The starting design is a 65-residue minibinder that lays two helices against a largely helical face of its target, a DUF2750 domain-containing protein from Photobacterium.

Target sequence: MTKLTADIQANKDLFVTDTQETRIVWGLCNEEGDWLSVESSEFEESEVMPFWSTEADAKVQCEEEWAEFTPTEVPLDVFLEDWMITLSEDEVLVGLNWNSSLEGTETEATNVAKLYL

Starting design: MRYIIDNLEIIEDAEKRLIRFLERLIEMLENPEADFETIMTFLEIFIKGLKEFIEEERRKKEENQ

Computed backbone of the complex, before any changes:
Amino acid sequence: MTKLTADIQANKDLFVTDTQETRIVWGLCNEEGDWLSVESSEFEESEVMPFWSTEADAKVQCEEEWAEFTPTEVPLDVFLEDWMITLSEDEVLVGLNWNSSLEGTETEATNVAKLYL
Amino acid sequence: MRYIIDNLEIIEDAEKRLIRFLERLIEMLENPEADFETIMTFLEIFIKGLKEFIEEERRKKEENQ
């Protein structure tokens, strides 16, 4: 059902592989149209917006304080050509396939885009 | 006539995608801290994605013939 593990690099690689196949990226959006972002644990004063490569892995996170959010798809081309530019300009970091312990890649949006070159 | 019409649909879809990208690029260029590598990265992403889109649309039309 879910594919994510404690191997953070494998989860990052899976993000690219899955999305290249499905052409879909999953974020967390609530009924008000707000997309989930959180304060980075690694970089002080930085926000991180996490994304998942499957609906199921994103859905795992929609409990307790995040229960208001729903996995919401973003087409891969829109993600790369629109969102990564916007997040880069806003200096918002990108989380990729965080596991159920909220462990995973946090990186600049430009670096995310480079993964698809 | 249908060949011409089909190609116009591909061009119109590519045009919409280009306009969306140009809007984001202009926003990036308005930021004095944007650097050349970042700009080139997103240009390369867009060009690659557009080429893949155009080839996929042509392949779909060939399968329907």
């Amino acid at each position: 059902m879910t594919k994510l593990t404690a191997d953070i690099q494998a989860n990052k690689d899976l993000f690219v592989t899955d999305t290249q196949e499905t052409r879909i990226v999953w974020g967390l959006c609530n009924e008000e149209g707000d997309w989930l972002s959180v304060e980075s644990s690694e970089f002080e004063e930085s926000e991180v917006m996490p994304f998942w490569s499957t609906e199921a892995d994103a859905k795992v996170q929609c409990e307790e304080e995040w229960a208001e959010f729903t996995p919401t798809e973003v087409p891969l081309d829109v993600f790369l050509e629109d969102w990564m530019i916007t997040l880069s300009e806003d200096e918002v970091l990108v989380g990729l396939n965080w596991n159920s312990s909220l462990e995973g890649t946090e990186t600049e949006a430009t670096n995310v885009a480079k993964l698809y070159l | 006539m249908r060949y011409i019409i089909d190609n116009l649909e591909i061009i119109e879809d590519a045009e919409k995608r280009l306009i969306r990208f140009l809007e984001r690029l202009i926003e990036m260029l308005e930021n004095p801290e944007a650097d050349f590598e970042t700009i080139m990265t997103f240009l390369e992403i867009f060009i690659k994605g557009l080429k893949e889109f155009i080839e996929e649309e042509r392949r779909k039309k060939e399968e329907n013939q």

Every structure and binding change here comes from a computational model, with nothing measured. Target residues are always identified as such; all others belong to the binder.

Helix 1 runs along an acidic stretch, where R17, R20 and R24 form salt bridges among target D77, E81 and D82, while F21 and M28 rest on target I85. Helix 2 covers a more hydrophobic patch: F42 sits against target M84, I85, T110 and A113, and I45 against target L80, A113, Y116 and L117. Each step edits the best design so far, the incumbent, and is compared with it.

Step 1 changes F to Y at position 53, and predicted binding stays about level. Neither ring makes steady contact with the target from this part of helix 2, so the added hydroxyl has no evident partner. The starting design remains the incumbent.

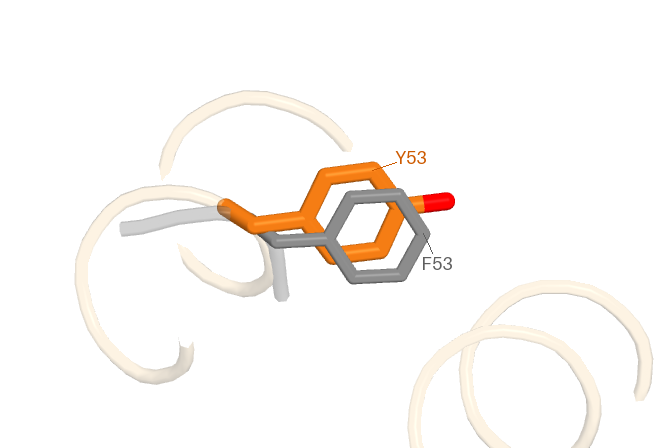
F to Y at position 53, with the old side chain gray and the new one orange; target residues, blue in close-ups, are too distant to appear here. Here and below, any dashes link polar atoms that lie close in one sampled model; the text goes by what most predictions agree on, which may be fewer bonds.

Step 2, F to I at position 42, gives a far poorer predicted binder and is dropped. The phenylalanine spans target M84, I85, T110 and A113, whereas the isoleucine variant cannot be placed reliably on the target. A smaller, branched side chain probably cannot fill the space the ring occupies.

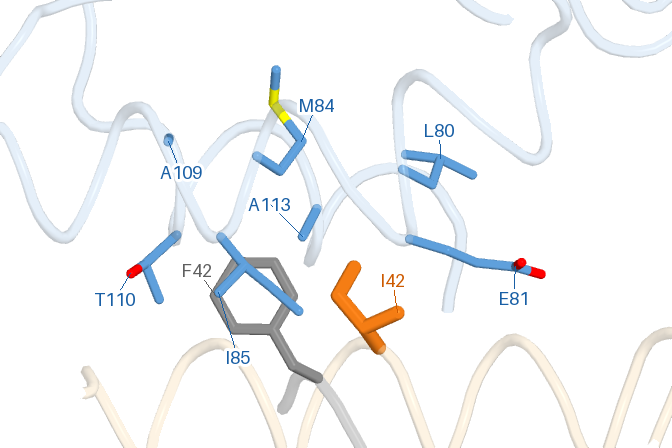
F to I at position 42, among target M84, I85, T110 and A113.

With E to R at position 27, step 3 is a comparable predicted binder, and the incumbent stays. Either side chain only grazes target E89 from helix 1. Positive charge might seem suited to an acidic target, but it appears to gain little without a close partner.

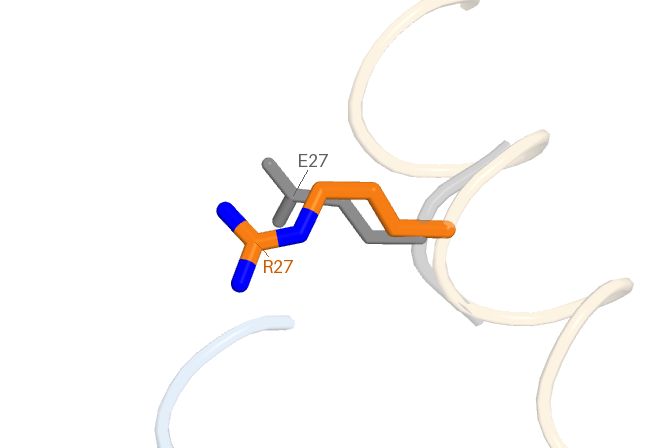
E to R at position 27, with no target residue near enough to draw.

Step 4 changes M to S at position 28 and yields a poorer predicted binder. Methionine on helix 1 lies against target I85 and E89; serine gives up that packing for a hydrogen bond to target E89. An exposed hydrogen bond competes with water and probably cannot repay the lost nonpolar contact. M28 stays.

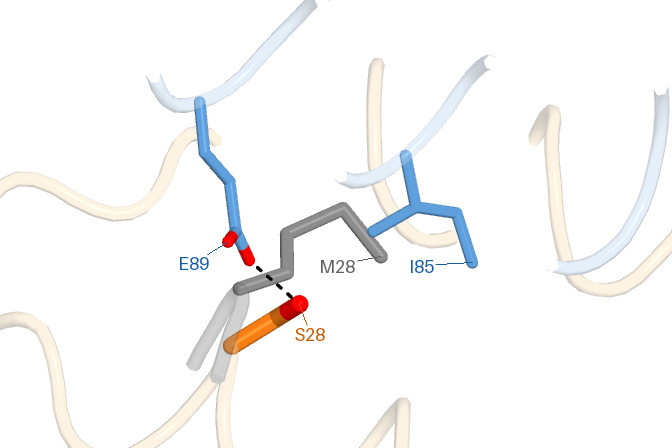
M to S at position 28, beside target I85 and E89.

Step 5 combines N to D at position 31, I to L at position 45 and K to Y at position 48. It is a poorer predicted binder and is set aside. In the loop between the helices, D31 loses the asparagine's hydrogen bond to target E89, whose charge it now shares. On helix 2, L45 keeps most of the old packing but misses target Y116, and Y48 loses the lysine's hydrogen bond to that residue's backbone. Any of these losses could matter.

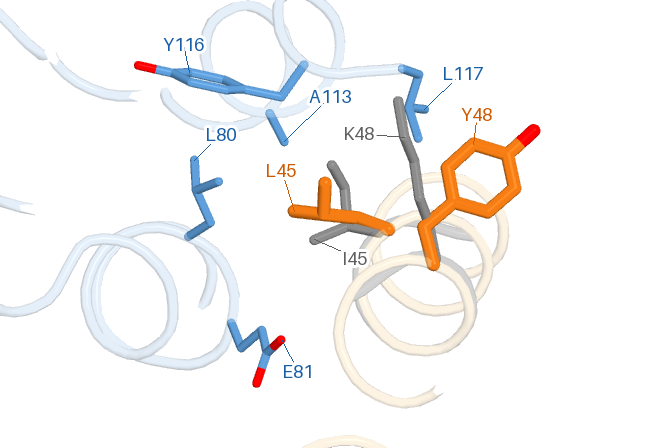
I to L at position 45 and K to Y at position 48, near target L80, A113, Y116 and L117.

In step 6, F to R at position 21, M to Y at position 28 and K to F at position 48 make a far poorer predicted binder, which is discarded. No trustworthy pose emerges, so the new contacts are unknown. Both F21 and M28 cover target I85, and putting a charge and a bulky ring there may disrupt the fit, though no single edit can be blamed.

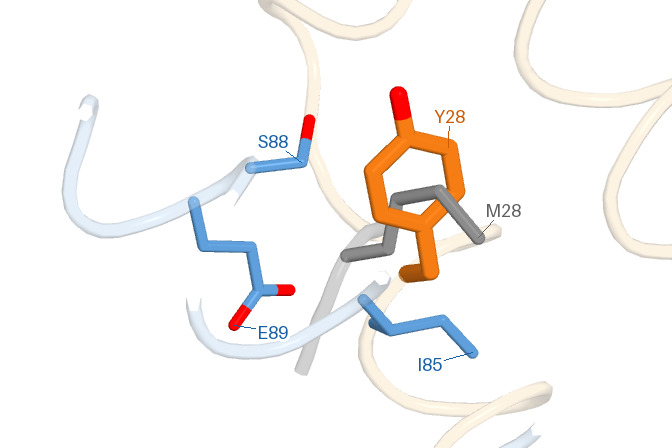
M to Y at position 28, near target I85, S88 and E89.

Step 7 brings N to K at position 31, T to W at position 38 and F to N at position 46. The result is a poorer predicted binder, so none is kept. Locally the contacts look attractive: K31 forms a salt bridge with target E89, W38 spreads over target M84, I85, S88, T110 and A113 where threonine hardly reached, and N46 still meets target E81. However, F21 loses target I85, and R17 and M28 also shed packing. The gains may come at the expense of helix 1, but the contacts do not settle the cause.

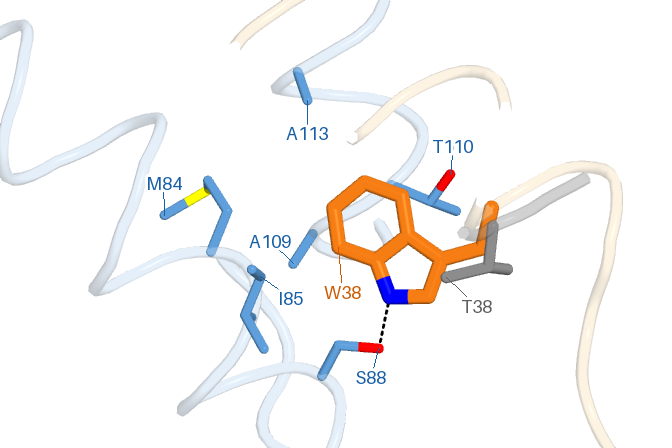
T to W at position 38, among target M84, I85, S88, T110 and A113.

R to G at position 17, E to F at position 27 and E to I at position 44 make step 8 a poorer predicted binder, leaving the incumbent in place. F27 still only brushes target E89, and I44 still rests on target L117. The likeliest cost is G17, which removes the arginine's salt bridge to target E81 and its contact with target D77. Glycine also tends to destabilize helices, although this edit is not tested alone.

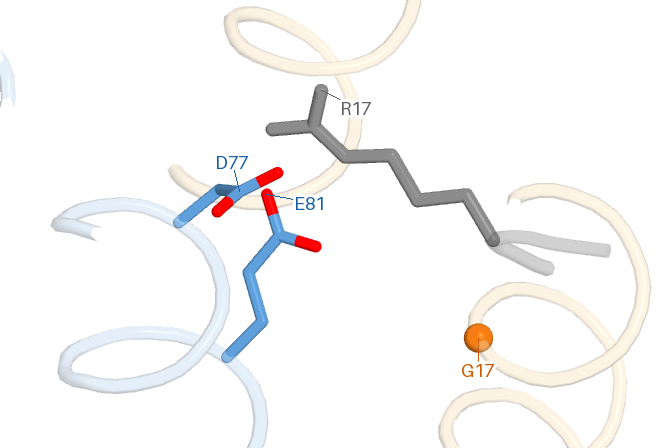
R to G at position 17, beside target D77 and E81.

Step 9, M to H at position 28, produces a poorer predicted binder and is not retained. Like serine, histidine hydrogen-bonds to target E89 but no longer covers target I85. Two polar replacements of different size now suggest that nonpolar contact is what counts here.

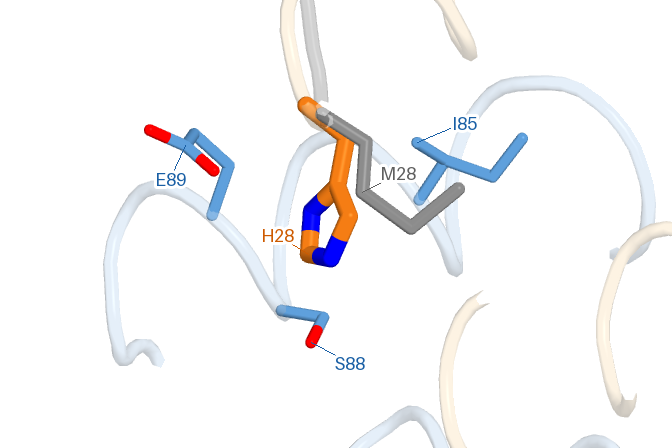
M to H at position 28, with target I85, S88 and E89.

Step 10 changes R to Q at position 20, F to M at position 42 and E to M at position 44. This is a far poorer predicted binder, and the incumbent stands. The binder shifts on the target, Q20 loses the salt bridges to target D77 and E81, and M42 no longer reaches target T110, while M44 stays on target L117. Step 2 makes the missing ring a strong suspect, but the missing charge may contribute.

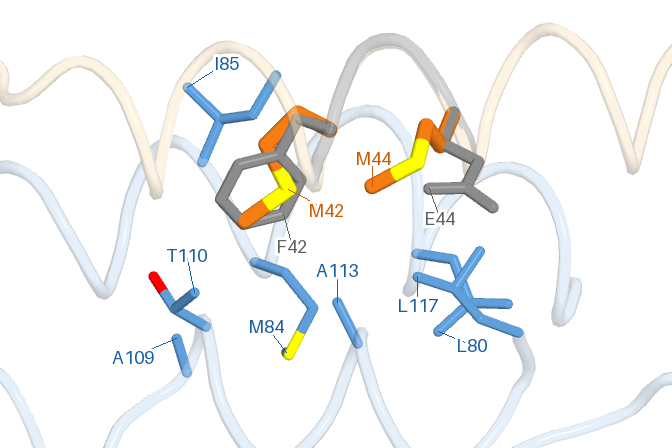
F to M at position 42 and E to M at position 44, near target M84, I85, T110, A113 and L117.

Step 11 changes G to A at position 49 and gives a far better predicted binder, which becomes the incumbent. Glycine scarcely reaches target E81, whereas alanine's methyl group settles against it. Alanine also favors helical structure, so it may both fill a gap and steady helix 2. Farther away, the N-terminal loop gains contacts, R2 with target E68 and F69 and I4 with target D34, while R24 and M28 lose some packing. The benefit may therefore not be wholly local.

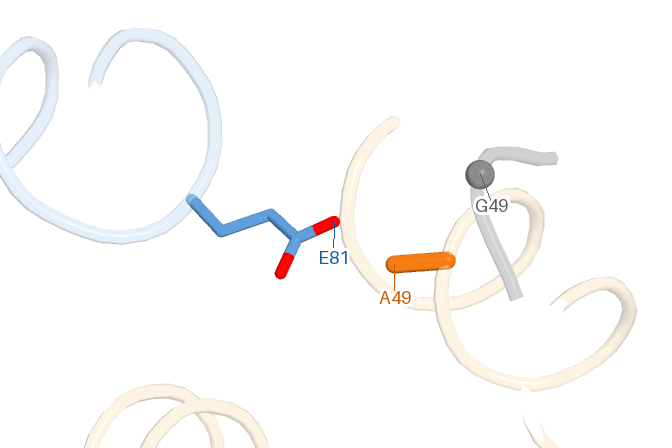
G to A at position 49, beside target E81.

Step 12 adds M to S at position 1, F to L at position 21 and K to E at position 51. The design is a better predicted binder, and all three edits enter the incumbent. S1 lacks the backbone hydrogen bond that M1 makes to target E39, L21 meets target E81 and I85 just as the ring does, and position 51 has no steady target contact either way. Elsewhere, T38 gains a hydrogen bond to target T110 amid other small rearrangements. These contacts do not reveal which edit helps.

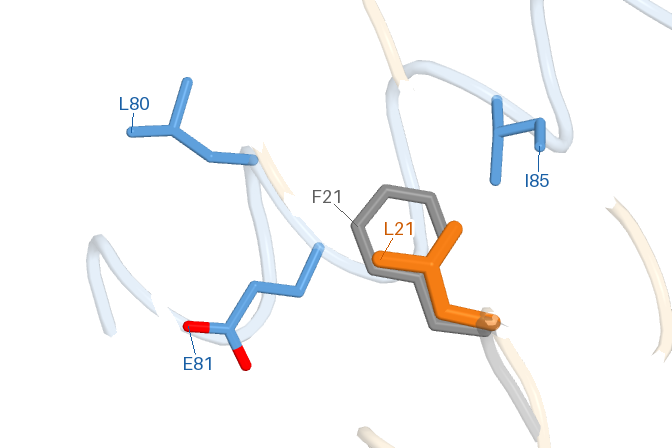
F to L at position 21, near target L80, E81 and I85.

Step 13 edits the N-terminal loop with Y to L at position 3, L to K at position 8 and E to D at position 9. A poorer predicted binder results and is dropped. L3 loses a backbone hydrogen bond to target S37, and D9 loses one to target W83. L8 lies against target M49, W83 and T86, but K8 finds no steady contact, plausibly because a charge suits that largely nonpolar patch badly. The three effects cannot be separated.

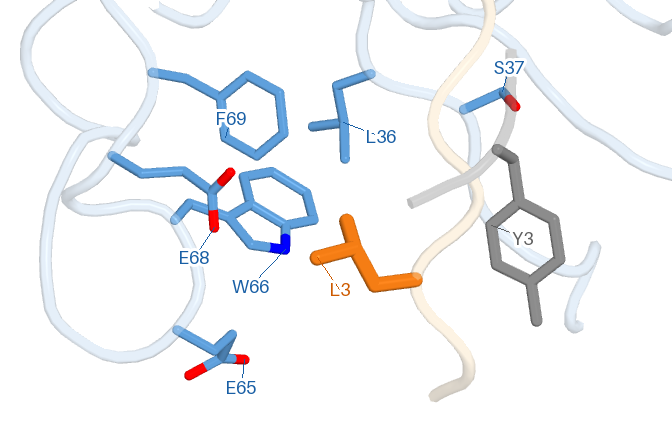
Y to L at position 3, with the old binder overlaid on the new pose, near target L36, S37, E68 and F69.

After L to M at position 8 in step 14, predicted binding is essentially unchanged, so L8 stays. Methionine keeps target W83 and T86 and trades target M49 for W35 and L87, while Y3 changes partners. Another hydrophobic side chain seems to serve about equally well here.

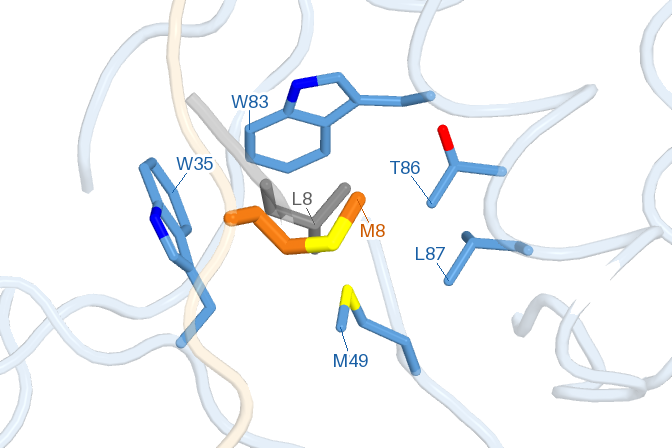
L to M at position 8, among target W35, M49, W83, T86 and L87.

Step 15 combines I to K at position 4, R to K at position 20 and R to H at position 24, giving a similar predicted binder that does not replace the incumbent. K4 loses contact with target D34, but K20 preserves the salt bridge to target D82. H24 gives up salt bridges to target D82 and E89, yet still covers target I85 and hydrogen-bonds to target E89. The retained charge and packing may be enough.

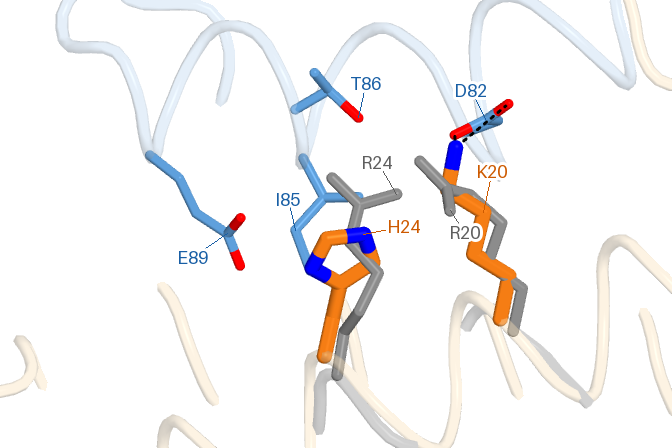
R to H at position 24 and R to K at position 20, near target D82, I85, T86 and E89.

In step 16, Y to R at position 3, K to A at position 16 and F to Y at position 53 leave predicted binding about where it was, and none is adopted. Positions 16 and 53 have no steady target contact before or after. R3 loses the tyrosine's contacts with target S37 and E47, which suggests that these contribute little.

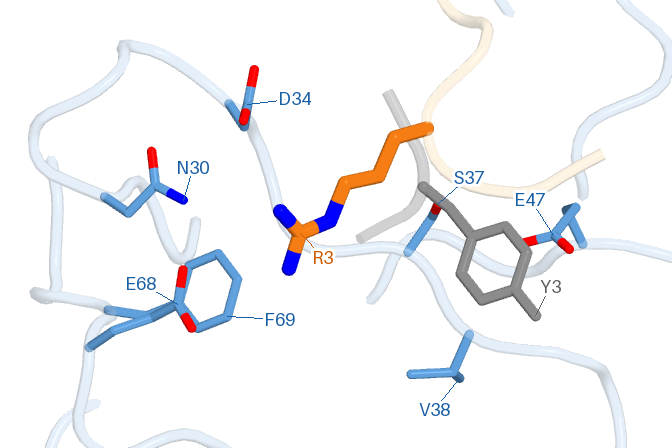
Y to R at position 3, near target D34, S37, E47, E68 and F69.

Step 17 makes the edit Y to R at position 3 alone, and the design is neither a better nor a poorer predicted binder. This time arginine leaves target S37 and E47 for a hydrogen bond to the backbone of target D90. Such different placements of one side chain suggest a loosely positioned loop end. Y3 remains.

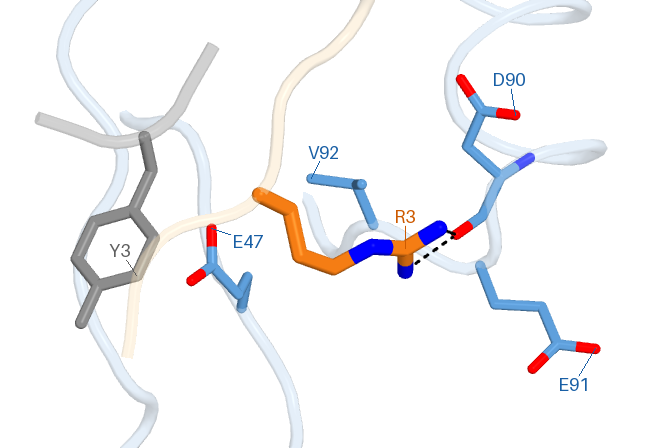
Y to R at position 3, with the old binder overlaid on the new pose, near target E47, D90, E91 and V92.

Step 18 changes I to L at position 5, E to R at position 27 and K to L at position 48. Predicted binding roughly matches that of the incumbent, which is kept. L5 exchanges target M49 and L87 for target D90, and position 27 remains without a steady partner. L48 loses the hydrogen bond to the backbone of target Y116, so that bond appears dispensable, at least in this combination.

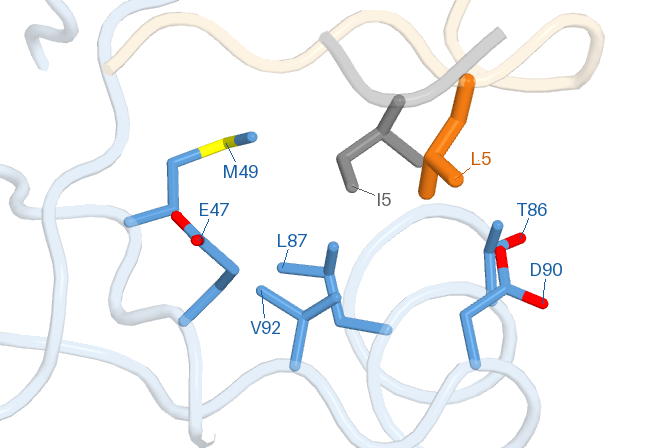
I to L at position 5, near target M49, L87 and D90.

The best design overall is the incumbent from step 12, a far better predicted binder than the start, with a confidently modelled interface. It carries G to A at position 49, M to S at position 1, F to L at position 21 and K to E at position 51.

Final design: SRYIIDNLEIIEDAEKRLIRLLERLIEMLENPEADFETIMTFLEIFIKALEEFIEEERRKKEENQ

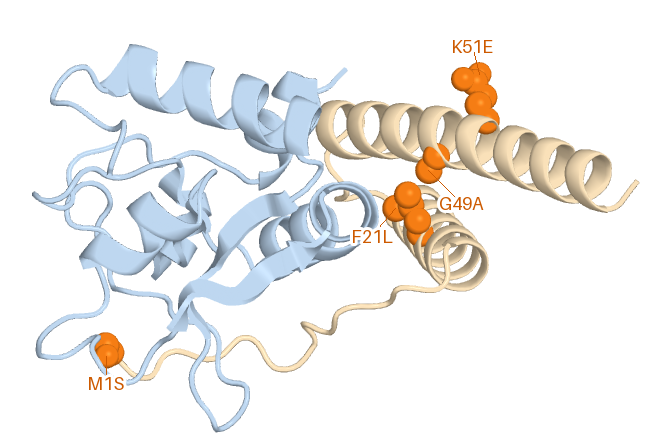
The whole final complex, with the target pale blue, the binder pale orange and the side chains that differ from the start as orange spheres.

Against this target, the predictions favor a hydrophobic center bordered by positive charge. Position 42 does best with its phenylalanine ring on target M84, I85, T110 and A113, with I45 alongside. Target I85 appears to want nonpolar cover, from methionine at 28 and leucine or phenylalanine at 21. Alanine at 49, against target E81, gives the only gain traceable to a single edit. Arginines at 17, 20 and 24 complement target D77, E81, D82 and E89, though lysine at 20 and histidine at 24 are tolerated together. In the loop, position 8 suits leucine or methionine against target W83.

The predictions argue against isoleucine at 42, polar residues at 28 and glycine at 49. With less certainty, because the edits come in groups, they also disfavor methionine at 42, removing the charge at 17 or 20, and adding one at 8 or 21. Peripheral changes, such as arginine at 3 or 27 and tyrosine at 53, offer no predicted gain.